# A nanobody against a putative Pseudomonas acyl carrier protein

The target, a putative acyl carrier protein from Pseudomonas: MDKKTTIKHWLVAYIADLVGIDQAEVAQDVPFSTFGLDSAAVIGMTGDLSDWLSTEIDPTVVYEHPTIEALATHAWEASETAAA

The starting binder, a nanobody: EVQLVESGGGLVQAGGSLRLSCAASGRGFFRYAIGWFRQAPGKERTFVARINSIDGDTYYADSVKGRFTISRDNAKNTVYLQMNSLKPEDTAIYYCAAVKGIDAPDNFDYWGQGTQVTVSS

Backbone model:
Amino acid sequence: MDKKTTIKHWLVAYIADLVGIDQAEVAQDVPFSTFGLDSAAVIGMTGDLSDWLSTEIDPTVVYEHPTIEALATHAWEASETAAA
Amino acid sequence: EVQLVESGGGLVQAGGSLRLSCAASGRGFFRYAIGWFRQAPGKERTFVARINSIDGDTYYADSVKGRFTISRDNAKNTVYLQMNSLKPEDTAIYYCAAVKGIDAPDNFDYWGQGTQVTVSS
Repeated sequence: MDKKTTIKHWLVAYIADLVGIDQAEVAQDVPFSTFGLDSAAVIGMTGDLSDWLSTEIDPTVVYEHPTIEALATHAWEASETAAA
Repeated sequence: EVQLVESGGGLVQAGGSLRLSCAASGRGFFRYAIGWFRQAPGKERTFVARINSIDGDTYYADSVKGRFTISRDNAKNTVYLQMNSLKPEDTAIYYCAAVKGIDAPDNFDYWGQGTQVTVSS
């Protein structure tokens, strides 16, 4: 499994656990607000992602990247830049 | 913050099989890579197998490849080590361990208390 896909799956698992739904019900191309997540929850998720990925991710990027797909792409790009 | 409990150890004849379980408690089991390590009497603890958190990729020490299989059941917060074709050299205390992160870690942060596996000839 490639790293970008792994990050997407991490976000799916995180949201499914947080809101109490099956991972299959977590759409990757809808805004985080669709799941009822407030700003504090999304910022917390981004911080947990940074820790898991060992990559600094500015939590404010969720406003520019408000879906799993967009955030995962940004996080993946950030992790590749830090490794270089 | 994760707690790990091993079970399934015991006495088995050479050529036999055992399945070890590592039950995790605490939140966020999906975030952890889980590994199995073993320590024979008077020896250093050595790596046996690891399964990554999200991608589920598995890694094995050369001495166990083809004989041992690691798997995880996230619904039950449990990791299994299926040990087949056991040899007396596999006799050890088996520990499960956990670490957060996407990458293959050098050190595991959380350790179980261990379960004894004894393989008689």

The site is a mostly helical surface of the target, taking in residues from Met1 to Asp17 and from Asp48 to Ser54. Nanobody residues are numbered sequentially, not by an antibody scheme, and its binding loops are CDR1, CDR2 and CDR3. All structures and outcomes here come from computation, not experiment.

## The three binding loops

Trial 1 makes Gly101Trp in CDR3. The starting design has no reliable pose, so its residues have no assignable contacts. After this edit, the binder is predicted to bind more loosely. The pose stays uncertain and offers no explanation.

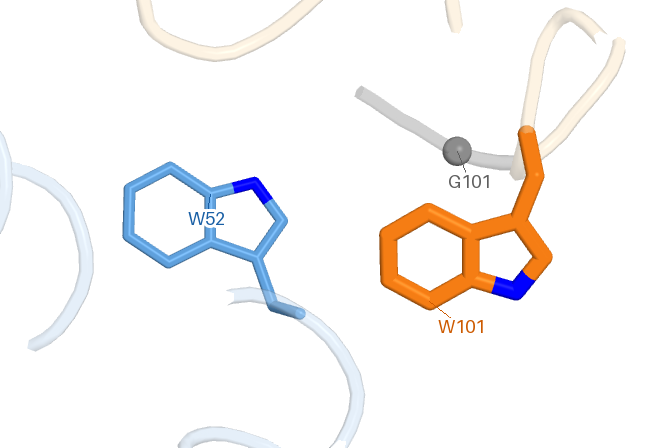
Gly101Trp near target Trp52, with the old binder overlaid on the new pose; old side chains are gray, new ones orange and target residues blue. Each close-up shows one of several predicted models, with close polar atoms joined by dashes; some don't hold up in repeat predictions, and the text doesn't count them.

Trial 2 combines Ser53Phe and Ile54Phe in CDR2 with Ile102Asp in CDR3. Predicted binding is lower. No dependable pose emerges, and the three effects cannot be separated.

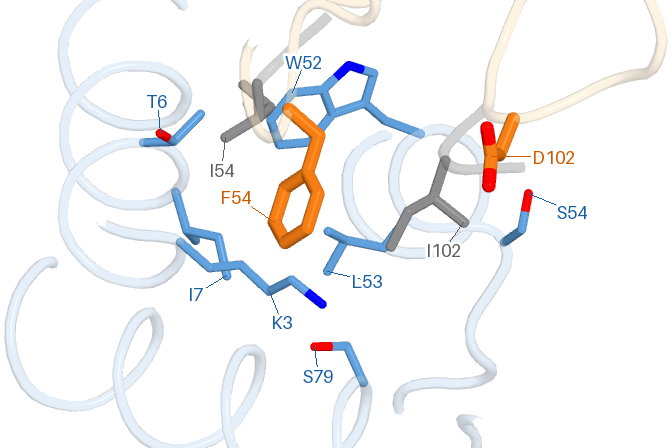
Ile54Phe and Ile102Asp near target Thr6, Trp52 and Leu53, with the old binder overlaid on the new pose.

Trial 3 tries Gly101His, putting a polar ring where there is no side chain. The binder is now expected to bind less readily. Its placement remains unresolved.

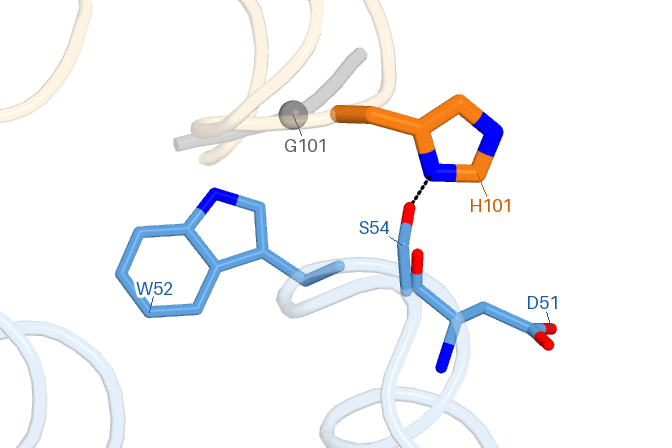
Gly101His near target Asp51, Trp52 and Ser54.

Trial 4 pairs Phe30Asn with Arg31Lys in CDR1. The prediction is a regression from the starting design. The pair removes an aromatic ring and keeps a positive charge, but no contacts tell us what matters.

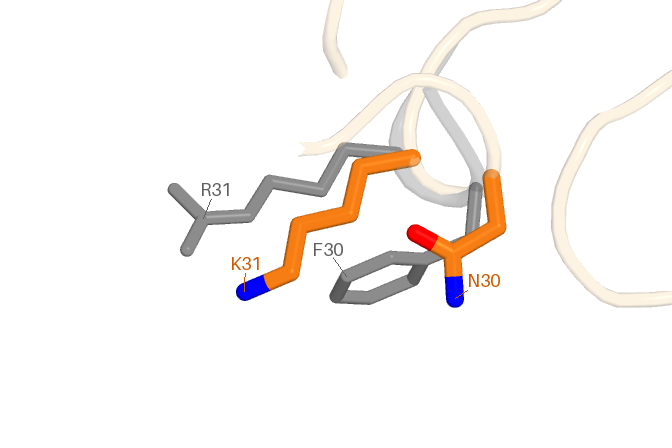
Phe30Asn and Arg31Lys, with the old binder overlaid on the new pose and no target residue close enough to draw.

Trial 5 makes Arg31Val, trading a long, charged side chain for a short, nonpolar one. Modelled binding is roughly on par with the start. The pose is still unsettled, and the edit is not kept.

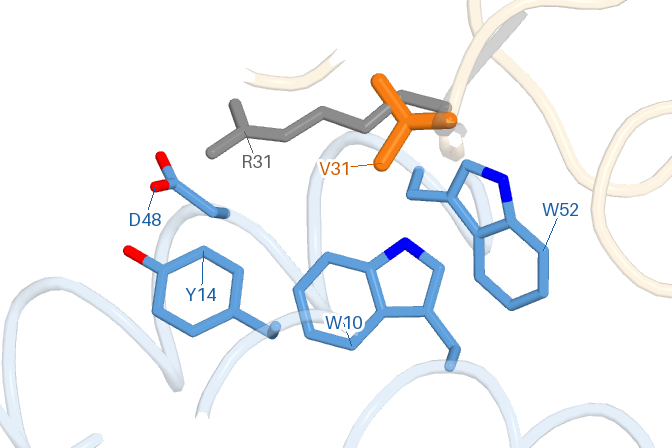
Arg31Val near target Trp10, Tyr14, Asp48 and Trp52.

Trial 6 makes Ile102Leu, which only moves a branch in the side chain. This renders the binder less sticky in the model. Shape may matter here, though no trustworthy pose shows how.

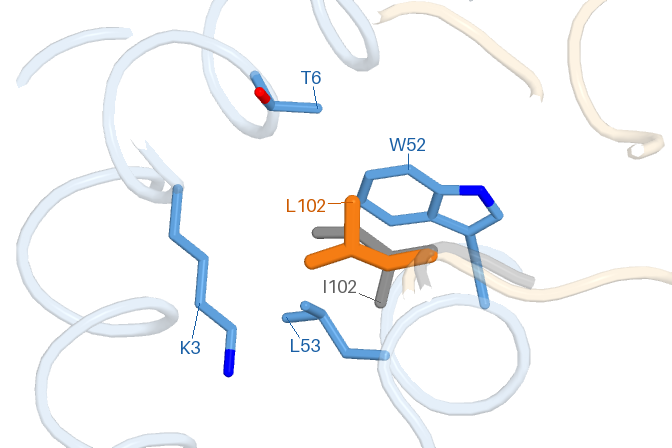
Ile102Leu near target Lys3, Thr6, Trp52 and Leu53.

Trial 7 combines Ser53Ala, Lys100Phe and Gly101His, still on the starting design. The binder is predicted to bind more tightly, and all three edits are carried forward. A credible pose now appears. Binder Phe100 rests against target Trp10, Asp48 and Trp52, His101 hydrogen-bonds to target Ser54, and Ala53 just grazes target Trp52. A phenyl ring plausibly suits these tryptophans, but no single edit can take the credit. His101 alone fared worse in trial 3, so its value may depend on the other edits.

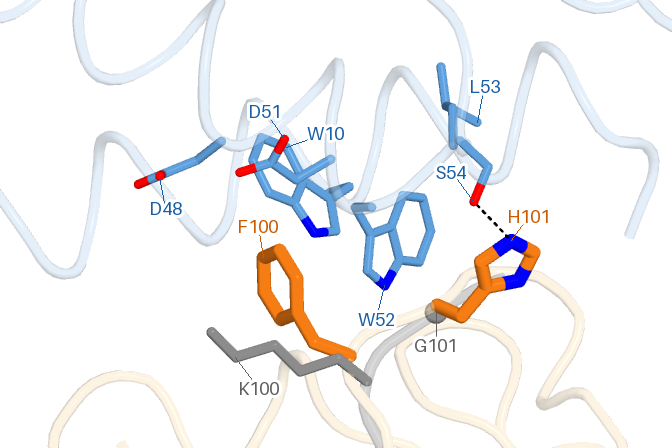
Lys100Phe and Gly101His near target Trp10, Asp48, Trp52 and Ser54.

## CDR3 and the surface around target Trp52

Trial 8 makes Ile102Thr. Binder Ile102 nestles against target Lys3, Thr6, Trp52 and Leu53, and forms a backbone-to-backbone hydrogen bond with Trp52. Predicted binding is far lower. The pose is no longer reliable. Threonine keeps the branching but is smaller and carries a hydroxyl, so it probably covers this largely nonpolar patch poorly.

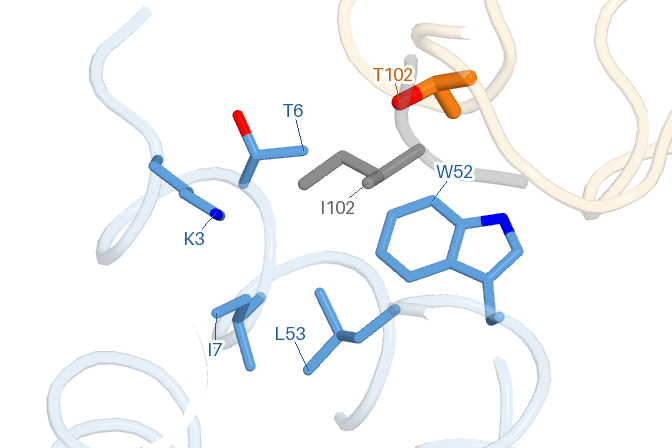
Ile102Thr near target Lys3, Thr6, Trp52 and Leu53, with the variant overlaid on the earlier pose.

Trial 9 puts Ile102Lys into the same patch. The binder is expected to bind much less readily. It again lacks a settled pose. Burying a charge is costly, and target Lys3 may repel it. Since leucine also fared worse, albeit in the starting design, the position seems to favor isoleucine's shape as well as its nonpolar character.

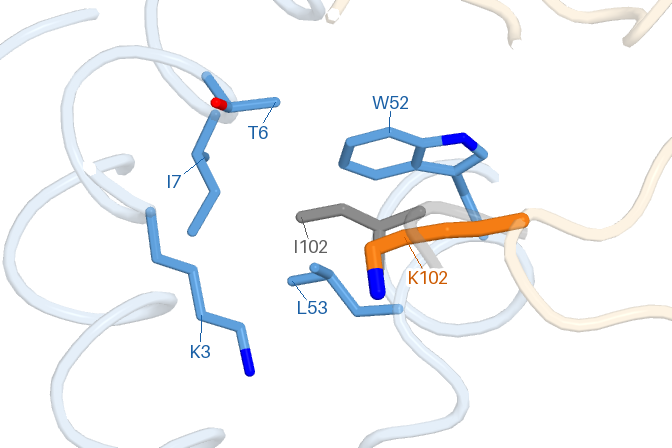
Ile102Lys near target Lys3, Thr6, Trp52 and Leu53.

Trial 10 joins Phe30Leu, Phe100Trp and Ile102Thr. Binder Phe30 lies on target Ala13 and Asp17, while Phe100 and Ile102 both meet target Trp52. The prediction is a large regression from the best design so far. No firm pose remains. Ile102Thr was similarly damaging alone, so this says little about the other two edits.

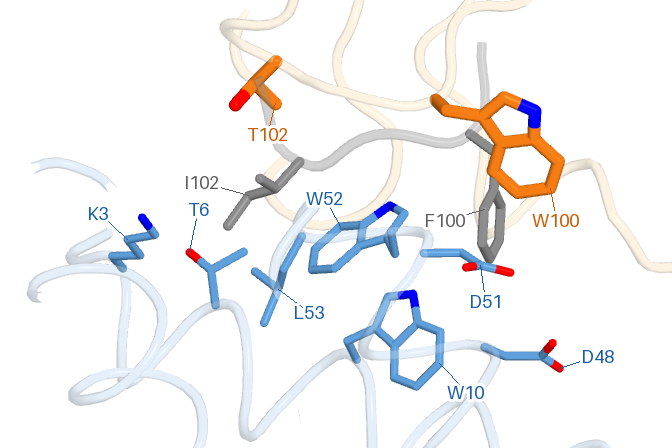
Phe100Trp and Ile102Thr near target Thr6, Trp10, Asp48 and Trp52, with the variant overlaid on the earlier pose.

## The target's first helix and its neighbors

Trial 11 pairs Arg27Leu with Arg31Trp. Binder Arg27 only brushes target Asp17. Arg31 lies against target Trp10 and Tyr14, and its backbone hydrogen-bonds to target Trp52. Modelled binding is better than that of the best design so far, and both edits stay. Leu27 makes no lasting contact, while Trp31 spreads over target Trp10, Ala13 and Tyr14. The backbone bond disappears, and binder Phe100 loses touch with Trp10. An uncharged side chain may suit this aromatic surface, although neither edit is tested alone.

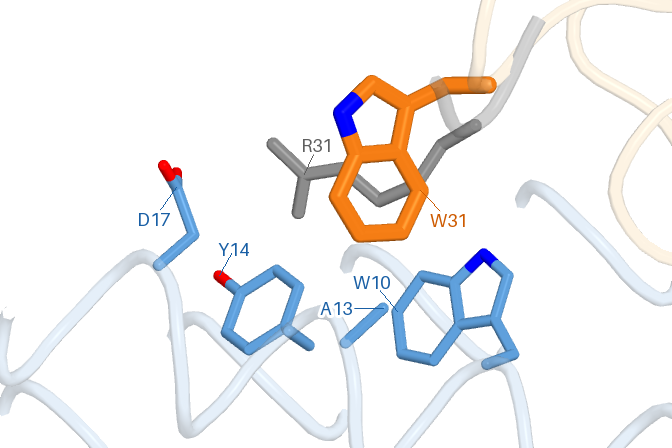
Arg31Trp near target Trp10, Ala13, Tyr14 and Asp17.

Trial 12 tests Phe100Trp alone. Binder Phe100 now sits against target Asp48, Asp51 and Trp52. The edit renders the binder far less sticky in the model. The pose becomes uncertain, perhaps because the larger double ring cannot fit where the phenyl does.

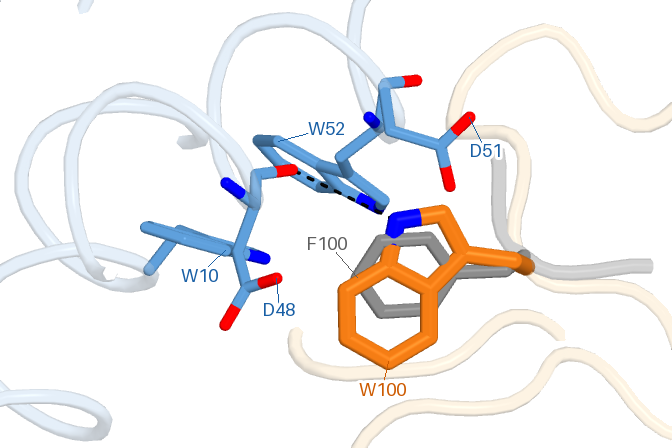
Phe100Trp near target Trp10, Asp48, Asp51 and Trp52.

Trial 13 combines Phe30Trp, Trp31Met and His101Gly. Binder Phe30 touches target Ala13, Trp31 covers Trp10, Ala13 and Tyr14, and His101 leans on Trp52 while hydrogen-bonding to Ser54. The binder is predicted to bind much more loosely. It has no dependable pose. Crowding at position 30 or the loss of the histidine could be responsible, but the edits are confounded.

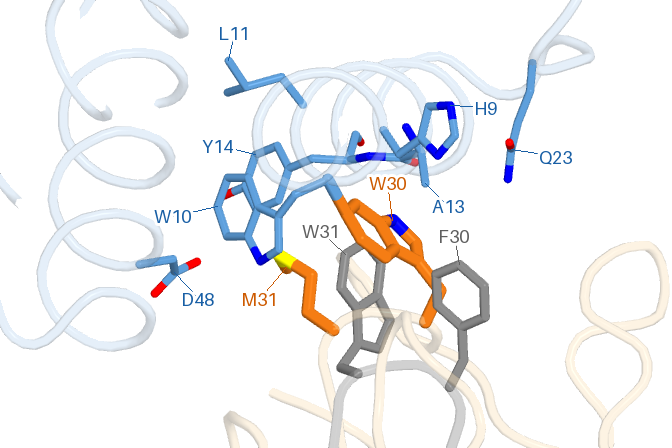
Phe30Trp and Trp31Met near target Trp10, Ala13 and Tyr14.

Trial 14 isolates Trp31Met, replacing the ring that lies over target Trp10, Ala13 and Tyr14. Predicted binding is higher, and the edit is kept. Met31 contacts Trp10 and Tyr14, the backbone hydrogen bond to target Trp52 returns, and binder Phe30 regains target Asp17. Flexible methionine probably covers the aromatic rings while letting the loop settle. The loss in trial 13 therefore points toward Phe30Trp, His101Gly or their combination.

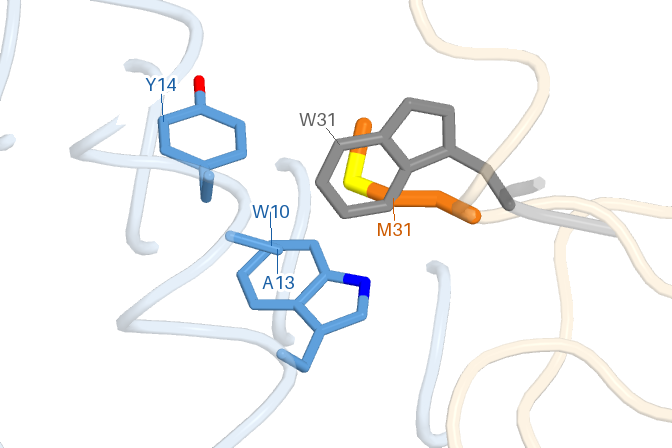
Trp31Met near target Trp10, Ala13 and Tyr14.

Trial 15 makes Ile54Phe in CDR2. Binder Ile54 is tucked among target Thr6, His9, Trp10 and Trp52. The binder is now expected to bind far less readily. Its placement becomes unreliable, which suggests the space is too tight for a rigid ring.

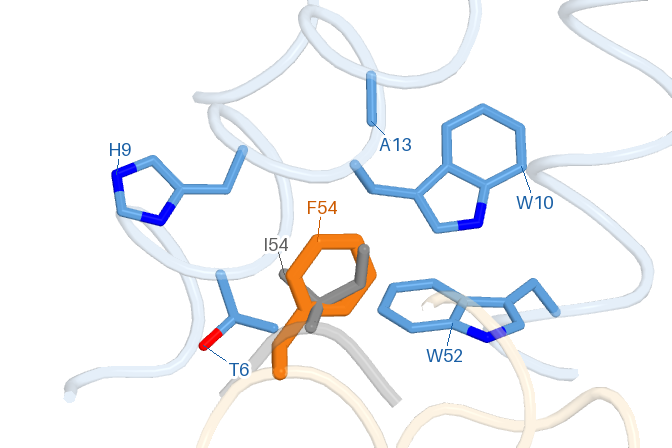
Ile54Phe near target Thr6, His9, Trp10 and Trp52.

Trial 16 pairs Met31Asp with Phe100Lys. Binder Met31 rests on target Trp10 and Tyr14, and Phe100 on Asp48, Asp51 and Trp52. The prediction is a steep regression from the best design so far. No credible pose survives. Both edits put charge against aromatic surface, and any attraction between lysine and the target's aspartates seems insufficient. Their separate costs are unknown.

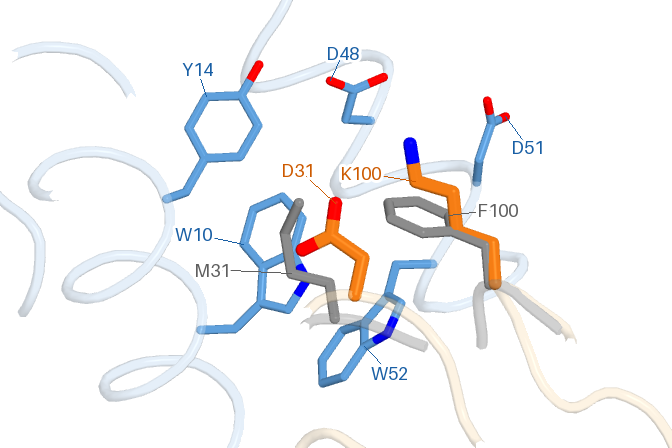
Met31Asp and Phe100Lys near target Trp10, Tyr14, Asp48 and Trp52, with the variant overlaid on the earlier pose.

Trial 17 makes Leu27Thr, at a CDR1 position with no persistent target contact. Modelled binding is better than that of the best design so far, and the edit is kept. Thr27 also stays off the target, but binder Phe30 gains a contact with target Tyr14. The effect may be indirect, through the shape of the loop.

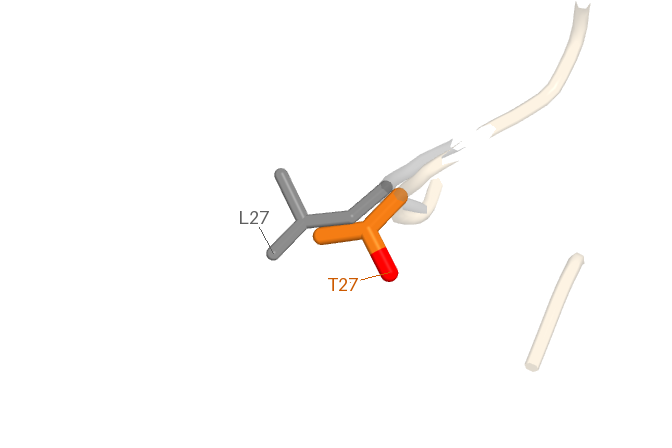
Leu27Thr, with no target residue close enough to draw.

## The assembled interface

The best design overall comes from trial 17: EVQLVESGGGLVQAGGSLRLSCAASGTGFFMYAIGWFRQAPGKERTFVARINAIDGDTYYADSVKGRFTISRDNAKNTVYLQMNSLKPEDTAIYYCAAVFHIDAPDNFDYWGQGTQVTVSS

It carries Arg27Thr, Arg31Met, Ser53Ala, Lys100Phe and Gly101His. Its predicted binding is far better than the start's, though the modelled interface is only moderately confident.

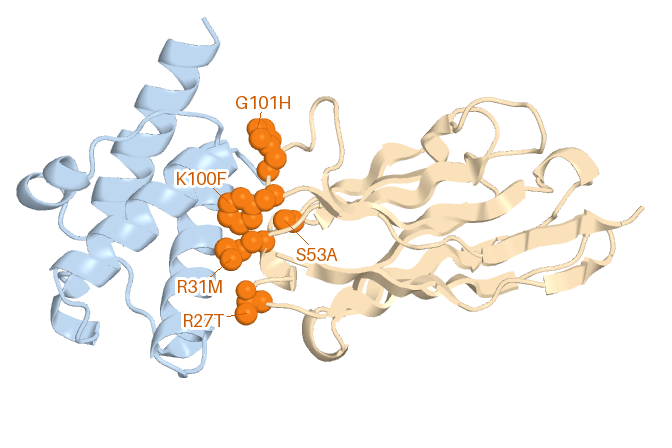
The final complex, with the target pale blue, the binder pale orange and side chains that differ from the start as orange spheres.

The predictions favor well-fitted, mostly nonpolar side chains around target Trp10, Tyr14 and Trp52. In CDR3, they favor Phe100 against Asp48, Asp51 and Trp52, and Ile102 against Lys3, Thr6, Trp52 and Leu53, with its backbone bonded to Trp52. Between them, His101 supplies a hydrogen bond to target Ser54, though it does not help alone.

In CDR1, they favor flexible Met31 on target Trp10 and Tyr14, beside Phe30 on Ala13, Tyr14 and Asp17, with small, polar Thr27 off the interface. In CDR2, compact Ile54 fills the space by target Thr6, His9, Trp10 and Trp52, while Asp55 touches target Met1.

The predictions disfavor larger rings at binder positions 54 and 100, polar or charged residues at 102, and charges introduced together at 31 and 100. On this surface, fit appears to count for more than bulk.